# A nanobody against a DapH/DapD/GlmU-related protein

The starting design was a 118-residue nanobody (VHH), modelled against a patch of short strands and loops on a DapH/DapD/GlmU-related protein from Bacteroidaceae. All structures were computer models, and all effects on binding were predicted from them rather than measured.

Target sequence: MIWHKRSSSAYIKYLRKKGIHIGEHCIIRAPRTARIDVSRPSLVTIGNNVDMNMNFQILTHDWASLVFRTKYNDFVNSSGHVTIGNNIYFGTNVVVLKGVTIGDNCVIGACSLVTKNIPANSVAAGVPCRGDMLNR

Starting nanobody: QVQLVETGGGLVQAGGSLRLSCATSGFLFGIIMQGWYRQAPGKERELVASIMASGSINYADSVKGRFTISRDNAKNTISLEMNSLKPDDTAVYYCNIVQEYRGLRNNWGQGTQVTVSS

Predicted starting complex, target first:
């Protein structure tokens, strides 16, 4: 058993200790299944009231660029911030890719691959993740 | 099939109170977020208050401390108690339920008018 994944609170404490910004009232429901990249913690920001279900993943890197020799700038562009706002529900098996900003008050459906920014007040799902505005 | 019916809107003087109620019925499985939104003329619909499946409650800054959201699972109602009402609270108020069952479903009621006179 990975000790820091024994509970939601223990895992969140660990992530904060590694340098990831995580706001108040968050829950990671199945910490042992979560894969939140801690190799560059400054790339990950999570706001308040975020509910993260089973198999939640944040990827701050594009592994495909490691297969090919690329210019130094291309290698830098293969990583990006993931910024998750406030009051967000993530269903089971959601993957958030590098460079994505998710605005406040969103619902991201199960089995979604979030490849692009999600505006505030969205209900979105799918591969790739797309959605409608809650406020329309 | 989910049905949402709002009641309790009306005309009230500034400083007054109203209690909105949303009767929910039909297939109520998989509710992951529920709450109240409002839309004033010429403005986008905005979140007023929500309850996440976790039990976490969120309020818009403009209503925090004045409004209280609650859910009664036995009666299948979502309530919004509104105190210290201001003219800026004038809007159509909508009940909302987001479900995850064979896909995401975003359900709206028909709305109830709240008018706060100065």

Numbering is sequential along each chain and follows no antibody scheme. The binder's I32 and M33 in CDR1, with V98 and L104 in CDR3, covered a largely hydrophobic surface formed by target Y89, V107, G109 and V123. Nearby, binder E100 hydrogen-bonded to the backbone of target A110. CDR2 lay against target N49 and N87 through Y89, while the framework reached target N105, L134 and N135. This design served as the first lead.

## CDR2 and the hydrophobic centre

M52L/N96R/N106D lowered predicted affinity. Binder M52 had lain across target N87, I88 and Y89, whereas the branched leucine reached only I88. The new R96 and D106 merely grazed the target, and framework contacts with target N105 and N135 disappeared. Reduced packing may explain the decline, though no single swap can be blamed.

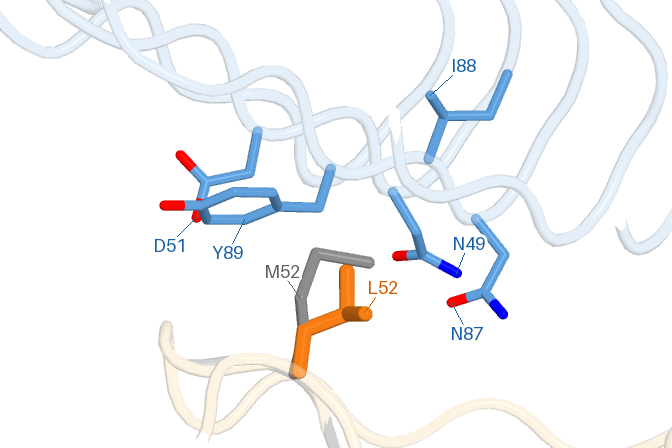
M52L beside target N87, I88 and Y89, with the old side chain gray, the new one orange and target residues blue. The close-ups each come from a single predicted structure, whose polar contacts are dashed; a bond that most other predictions lack is treated as absent in the text.

With I32V/N96I/V98P, the modelled interface deteriorated sharply. The shorter V32 kept target Y89 but lost V107, P98 traded target V123 for Y89, and I96 picked up V123. The binder shifted, and its E100 lost the hydrogen bond to target A110. Proline restricts the backbone and may have reshaped CDR3, but it was not tested alone.

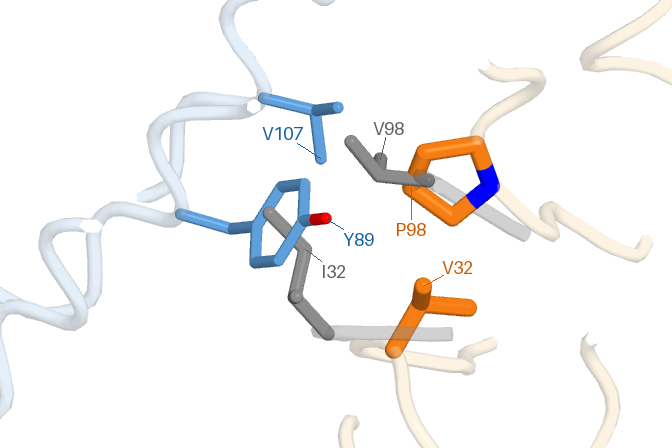
V98P and I32V near target Y89 and V107, with the old binder laid onto the new pose.

M52F/E100S/R105Q was predicted to weaken binding greatly, and no reliable bound arrangement emerged. Binder R105 had made no lasting contact. Likelier causes were a rigid ring replacing M52 along target N87 to Y89, or serine being too short to reach target A110.

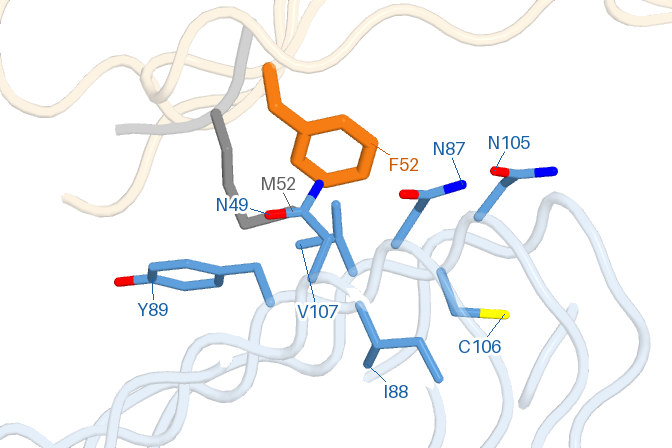
M52F near target N87, I88 and Y89.

## The flanks near target R29 and L134

S54T left predicted affinity essentially unchanged. Serine and threonine, both small and polar, only brushed target R29 and D51. Some contacts with the target's asparagines rearranged without net benefit, and the starting design remained the current lead.

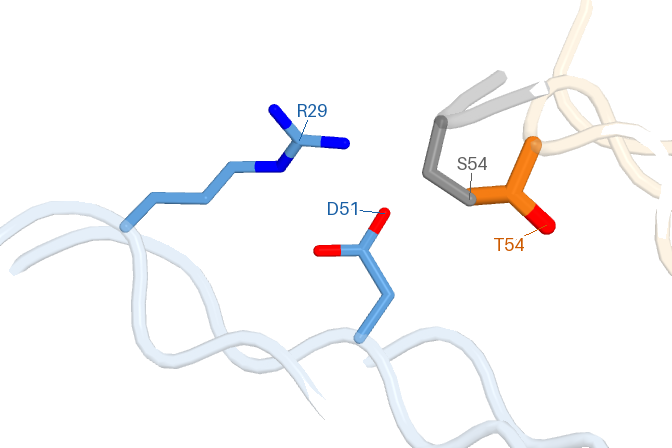
S54T beside target R29 and D51.

N106R increased predicted affinity and became the current lead. Asparagine had scarcely reached target V123 and L134, whereas arginine rested against both, probably using the hydrocarbon stretch of its long side chain. The pose also shifted: binder L47 gained target N121, S56 took over from S50 in bonding to target N87, and Y37 lost its bond to target N105. The benefit may therefore have been more than local.

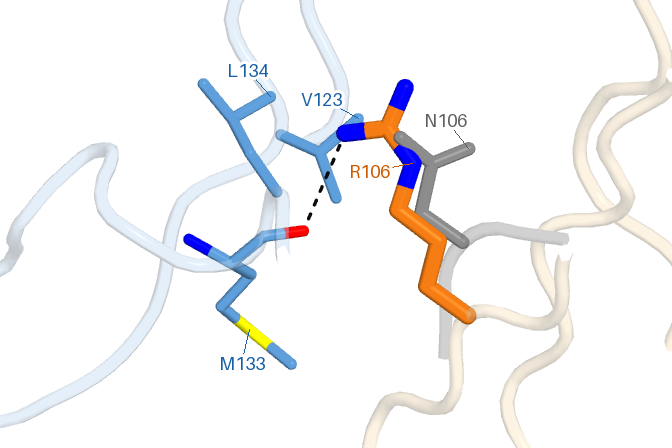
N106R beside target V123, M133 and L134.

## CDR3 and the target's asparagines

E100K caused a large drop in predicted affinity. In the current lead, glutamate hydrogen-bonded to target Y89 and the backbone of A110; with lysine, the binder could not be placed confidently. A carboxylate accepts hydrogen bonds while lysine donates them, so the swap plausibly removed an anchor.

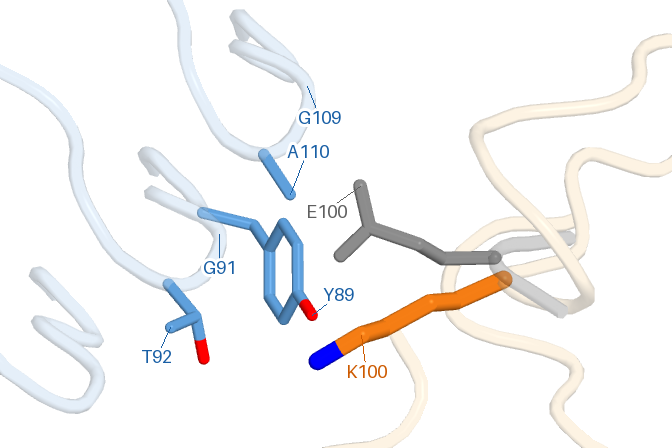
E100K near target Y89, G109 and A110, with the variant laid onto the earlier pose.

For L104F, predicted affinity was much lower. Leucine had nestled among target V107, G109, V123 and M133, and the variant gave no dependable pose. The larger, flat ring may have fitted this surface poorly.

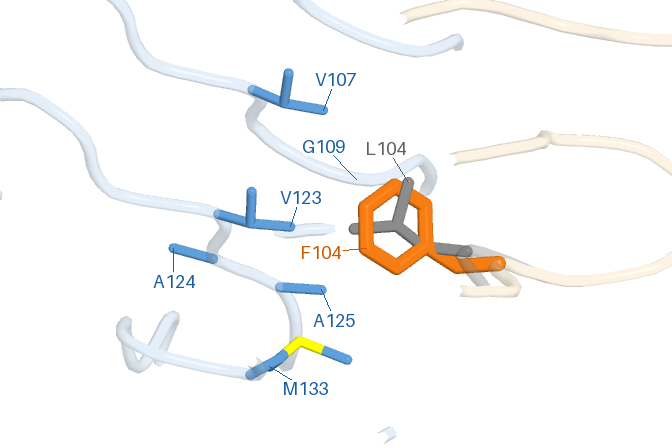
L104F among target V107, G109, V123 and M133.

S50Q was expected to hurt binding. Serine's hydrogen bond to target N105 gave way to a glancing contact, suggesting that glutamine was too long for the spacing. Binder N58 gained a bond to N105, and M52 moved from target N87 to Y89, apparently without making up the loss.

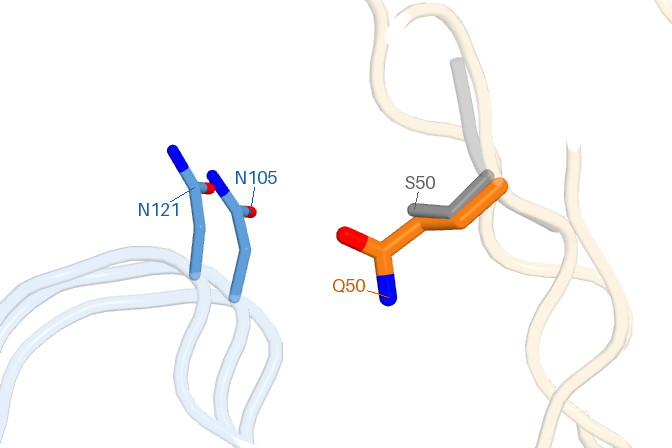
S50Q beside target N105 and N121.

S56G/E100H/L104F decreased predicted affinity steeply and left the binder's placement uncertain. It removed the hydroxyl that bonded to target N87, the carboxylate that held target Y89 and A110, and the leucine over target V107. L104F had been very costly alone, so this variant said little about the other two swaps.

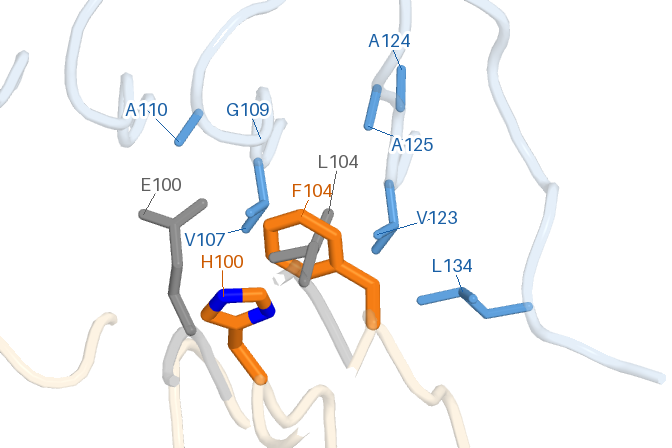
L104F and E100H near target V107, G109, A110 and V123.

E100W was predicted to weaken binding severely, and no convincing complex formed in the models. Tryptophan offers ample surface but cannot accept hydrogen bonds as glutamate did at target Y89 and A110. Together with the lysine result, this suggested that the site depends on specific polar pairing.

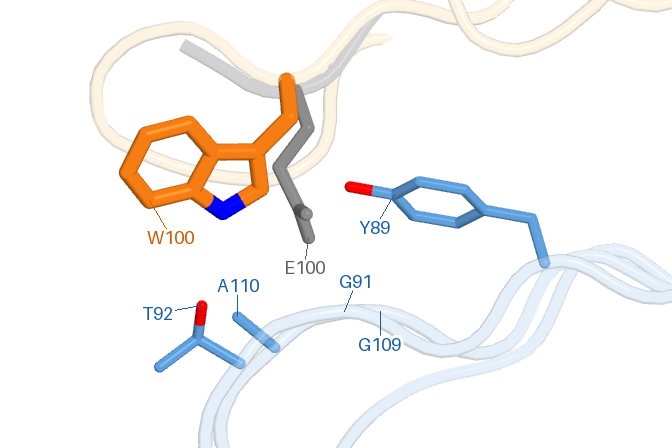
E100W near target Y89, G91 and A110, with the variant laid onto the earlier pose.

Predicted affinity was lower with V98I. Valine had touched target V123, while isoleucine met target V107 instead, and binder M33 lost its own contact with V107. CDR2 contacts also rearranged. One extra carbon may have been enough to crowd the centre of the interface.

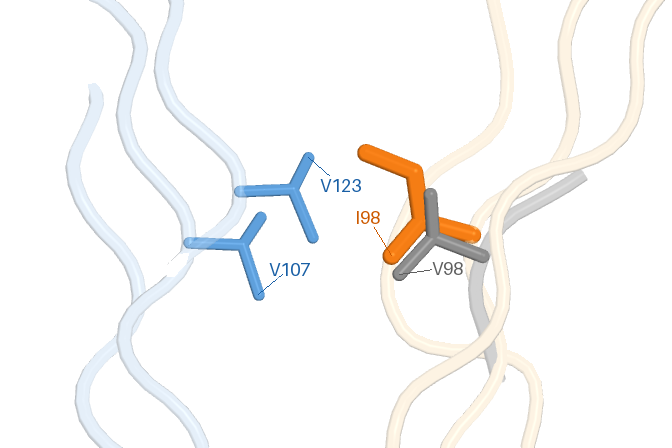
V98I beside target V107 and V123.

N58F/E100S/L104I made the modelled interface deteriorate. S100 kept none of glutamate's contacts, I104 lost target M133, and F58 lay against target N86 and N87 instead of N105. The binder still docked, in a shifted pose, so glutamate was not indispensable for docking. Its lost hydrogen bonds were nevertheless a plausible part of the cost.

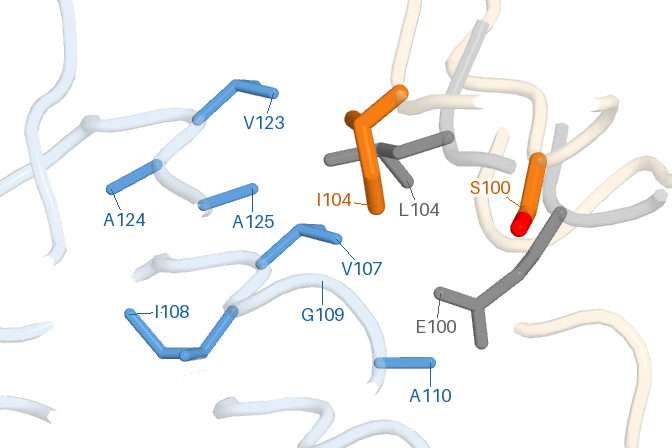
L104I and E100S near target V107, G109, A110 and V123.

## The CDR1 and CDR2 surfaces

I32L/S50A/S56D was expected to hurt binding badly, and no trustworthy pose was found. It reshaped the side chain against target Y89 and V107 and removed the serine hydroxyls that bonded to target N105 and N87. Any of these changes could have contributed.

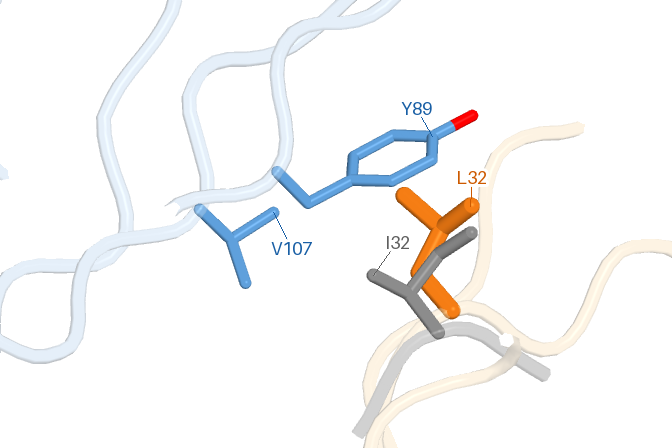
I32L beside target Y89 and V107.

S54R was predicted to strengthen binding and joined N106R in the current lead. Serine had made no persistent contact, but arginine hydrogen-bonded to the backbone of target H25 and lay against I27 and D51. This apparently outweighed the nearby positive charge of target R29 and a lost contact between binder L104 and target V107. Since threonine had made no difference earlier, reach probably mattered.

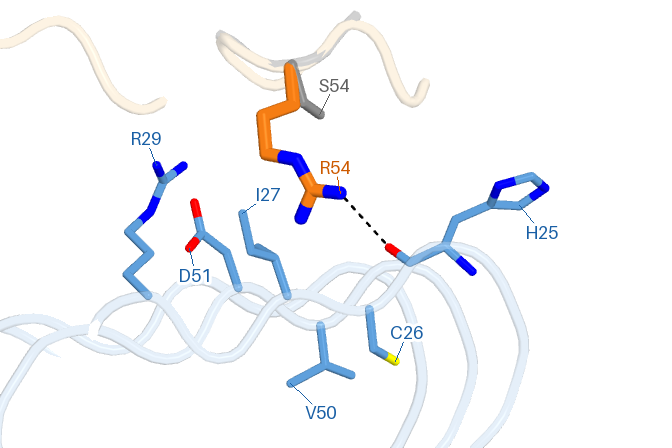
S54R near target H25, I27, R29 and D51.

## Around target V107 and V123

With L28T/M33R/R106L, predicted affinity was higher, and all three swaps were carried forward. R33 preserved methionine's packing against target V107 while adding hydrogen bonds to the backbones of target N105 and N121. Arginine suits such a site, having a nonpolar stem and a tip that donates to carbonyls. L106 kept target V123 and L134 and added M133, suggesting that this position needed packing more than charge. Residue 28 made no stable contact before or after. The swaps at 33 and 106 were the likelier contributors, but neither was isolated.

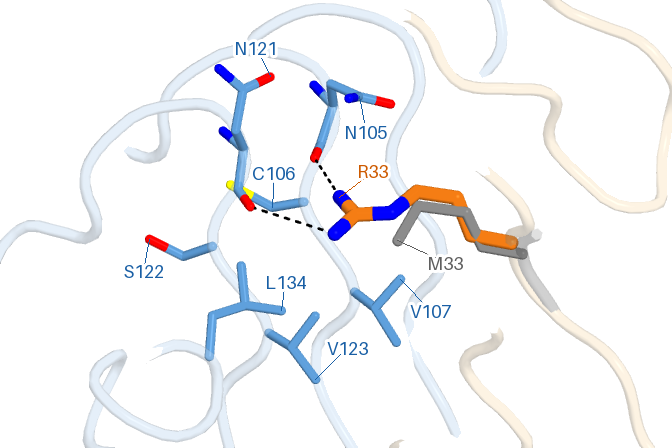
M33R beside target N105, V107 and N121.

L104F, now made on this lead, decreased predicted affinity. This time the binder held a pose, and the ring added target V123 and A125 to leucine's contacts with V107, G109 and M133. However, binder R33 and N58 both lost hydrogen bonds to target N121, and M52 lost target I88. Accommodating the ring seemed to cost more than it returned, even with a new salt bridge from binder R54 to target D51.

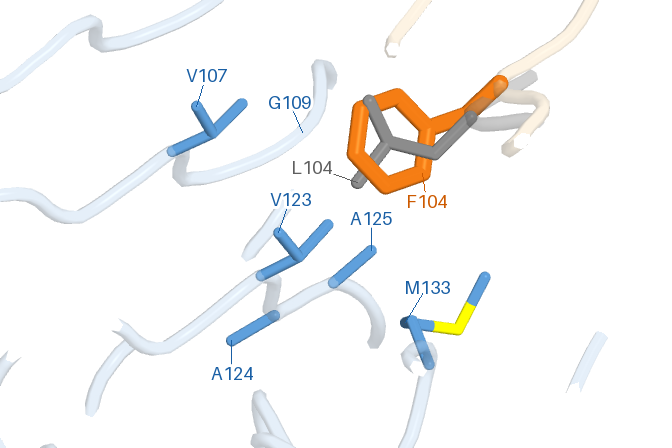
L104F among target V107, V123, A125 and M133.

F29D/R33M/L106N was predicted to weaken binding and was not kept. M33 still touched target V107 but lacked arginine's backbone bonds. N106 exchanged leucine's hydrophobic packing for a hydrogen bond to the backbone of target M133, while residue 29 had no steady partner in either form. Binder E100 also lost its bonds to target Y89 and A110. The result was consistent with useful roles for R33 and L106, without separating them.

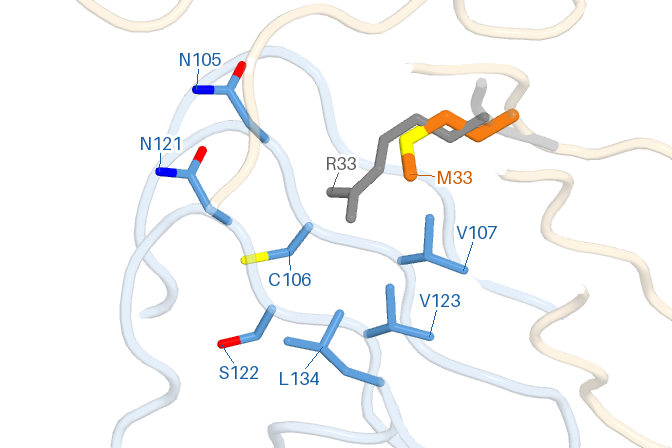
R33M beside target N105, V107 and N121.

## What this target wants from a binder

The best design carried L28T/M33R/S54R/N106L relative to the start. Its predicted affinity was far higher, and its interface was modelled with confidence.

Final nanobody: QVQLVETGGGLVQAGGSLRLSCATSGFTFGIIRQGWYRQAPGKERELVASIMARGSINYADSVKGRFTISRDNAKNTISLEMNSLKPDDTAVYYCNIVQEYRGLRLNWGQGTQVTVSS

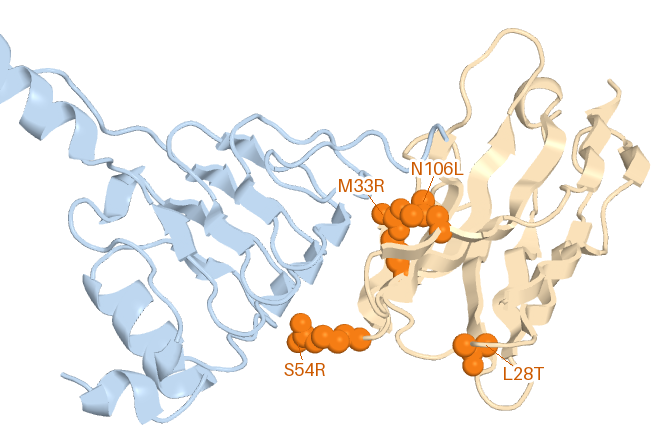
The whole final complex, with the target pale blue, the binder pale orange and side chains that differ from the start as orange spheres.

The predictions favored a closely fitted aliphatic centre, with binder I32, V98, L104 and L106 spread over target Y89, V107, V123, M133 and L134. Around it, they favored long polar side chains that reach the target's backbone: E100 to target A110, R54 to target H25 and, though never tested alone, R33 to target N105 and N121. Binder position 50 did better with a small serine beside target N105, and flexible M52 was worth keeping, although its replacements came only in combinations.

The predictions argued against replacing E100, placing phenylalanine at 104, or enlarging V98 or S50. Added reach was favored at the flanks, where short side chains had hardly met the target, whereas added bulk in the centre tended to disturb contacts already in place.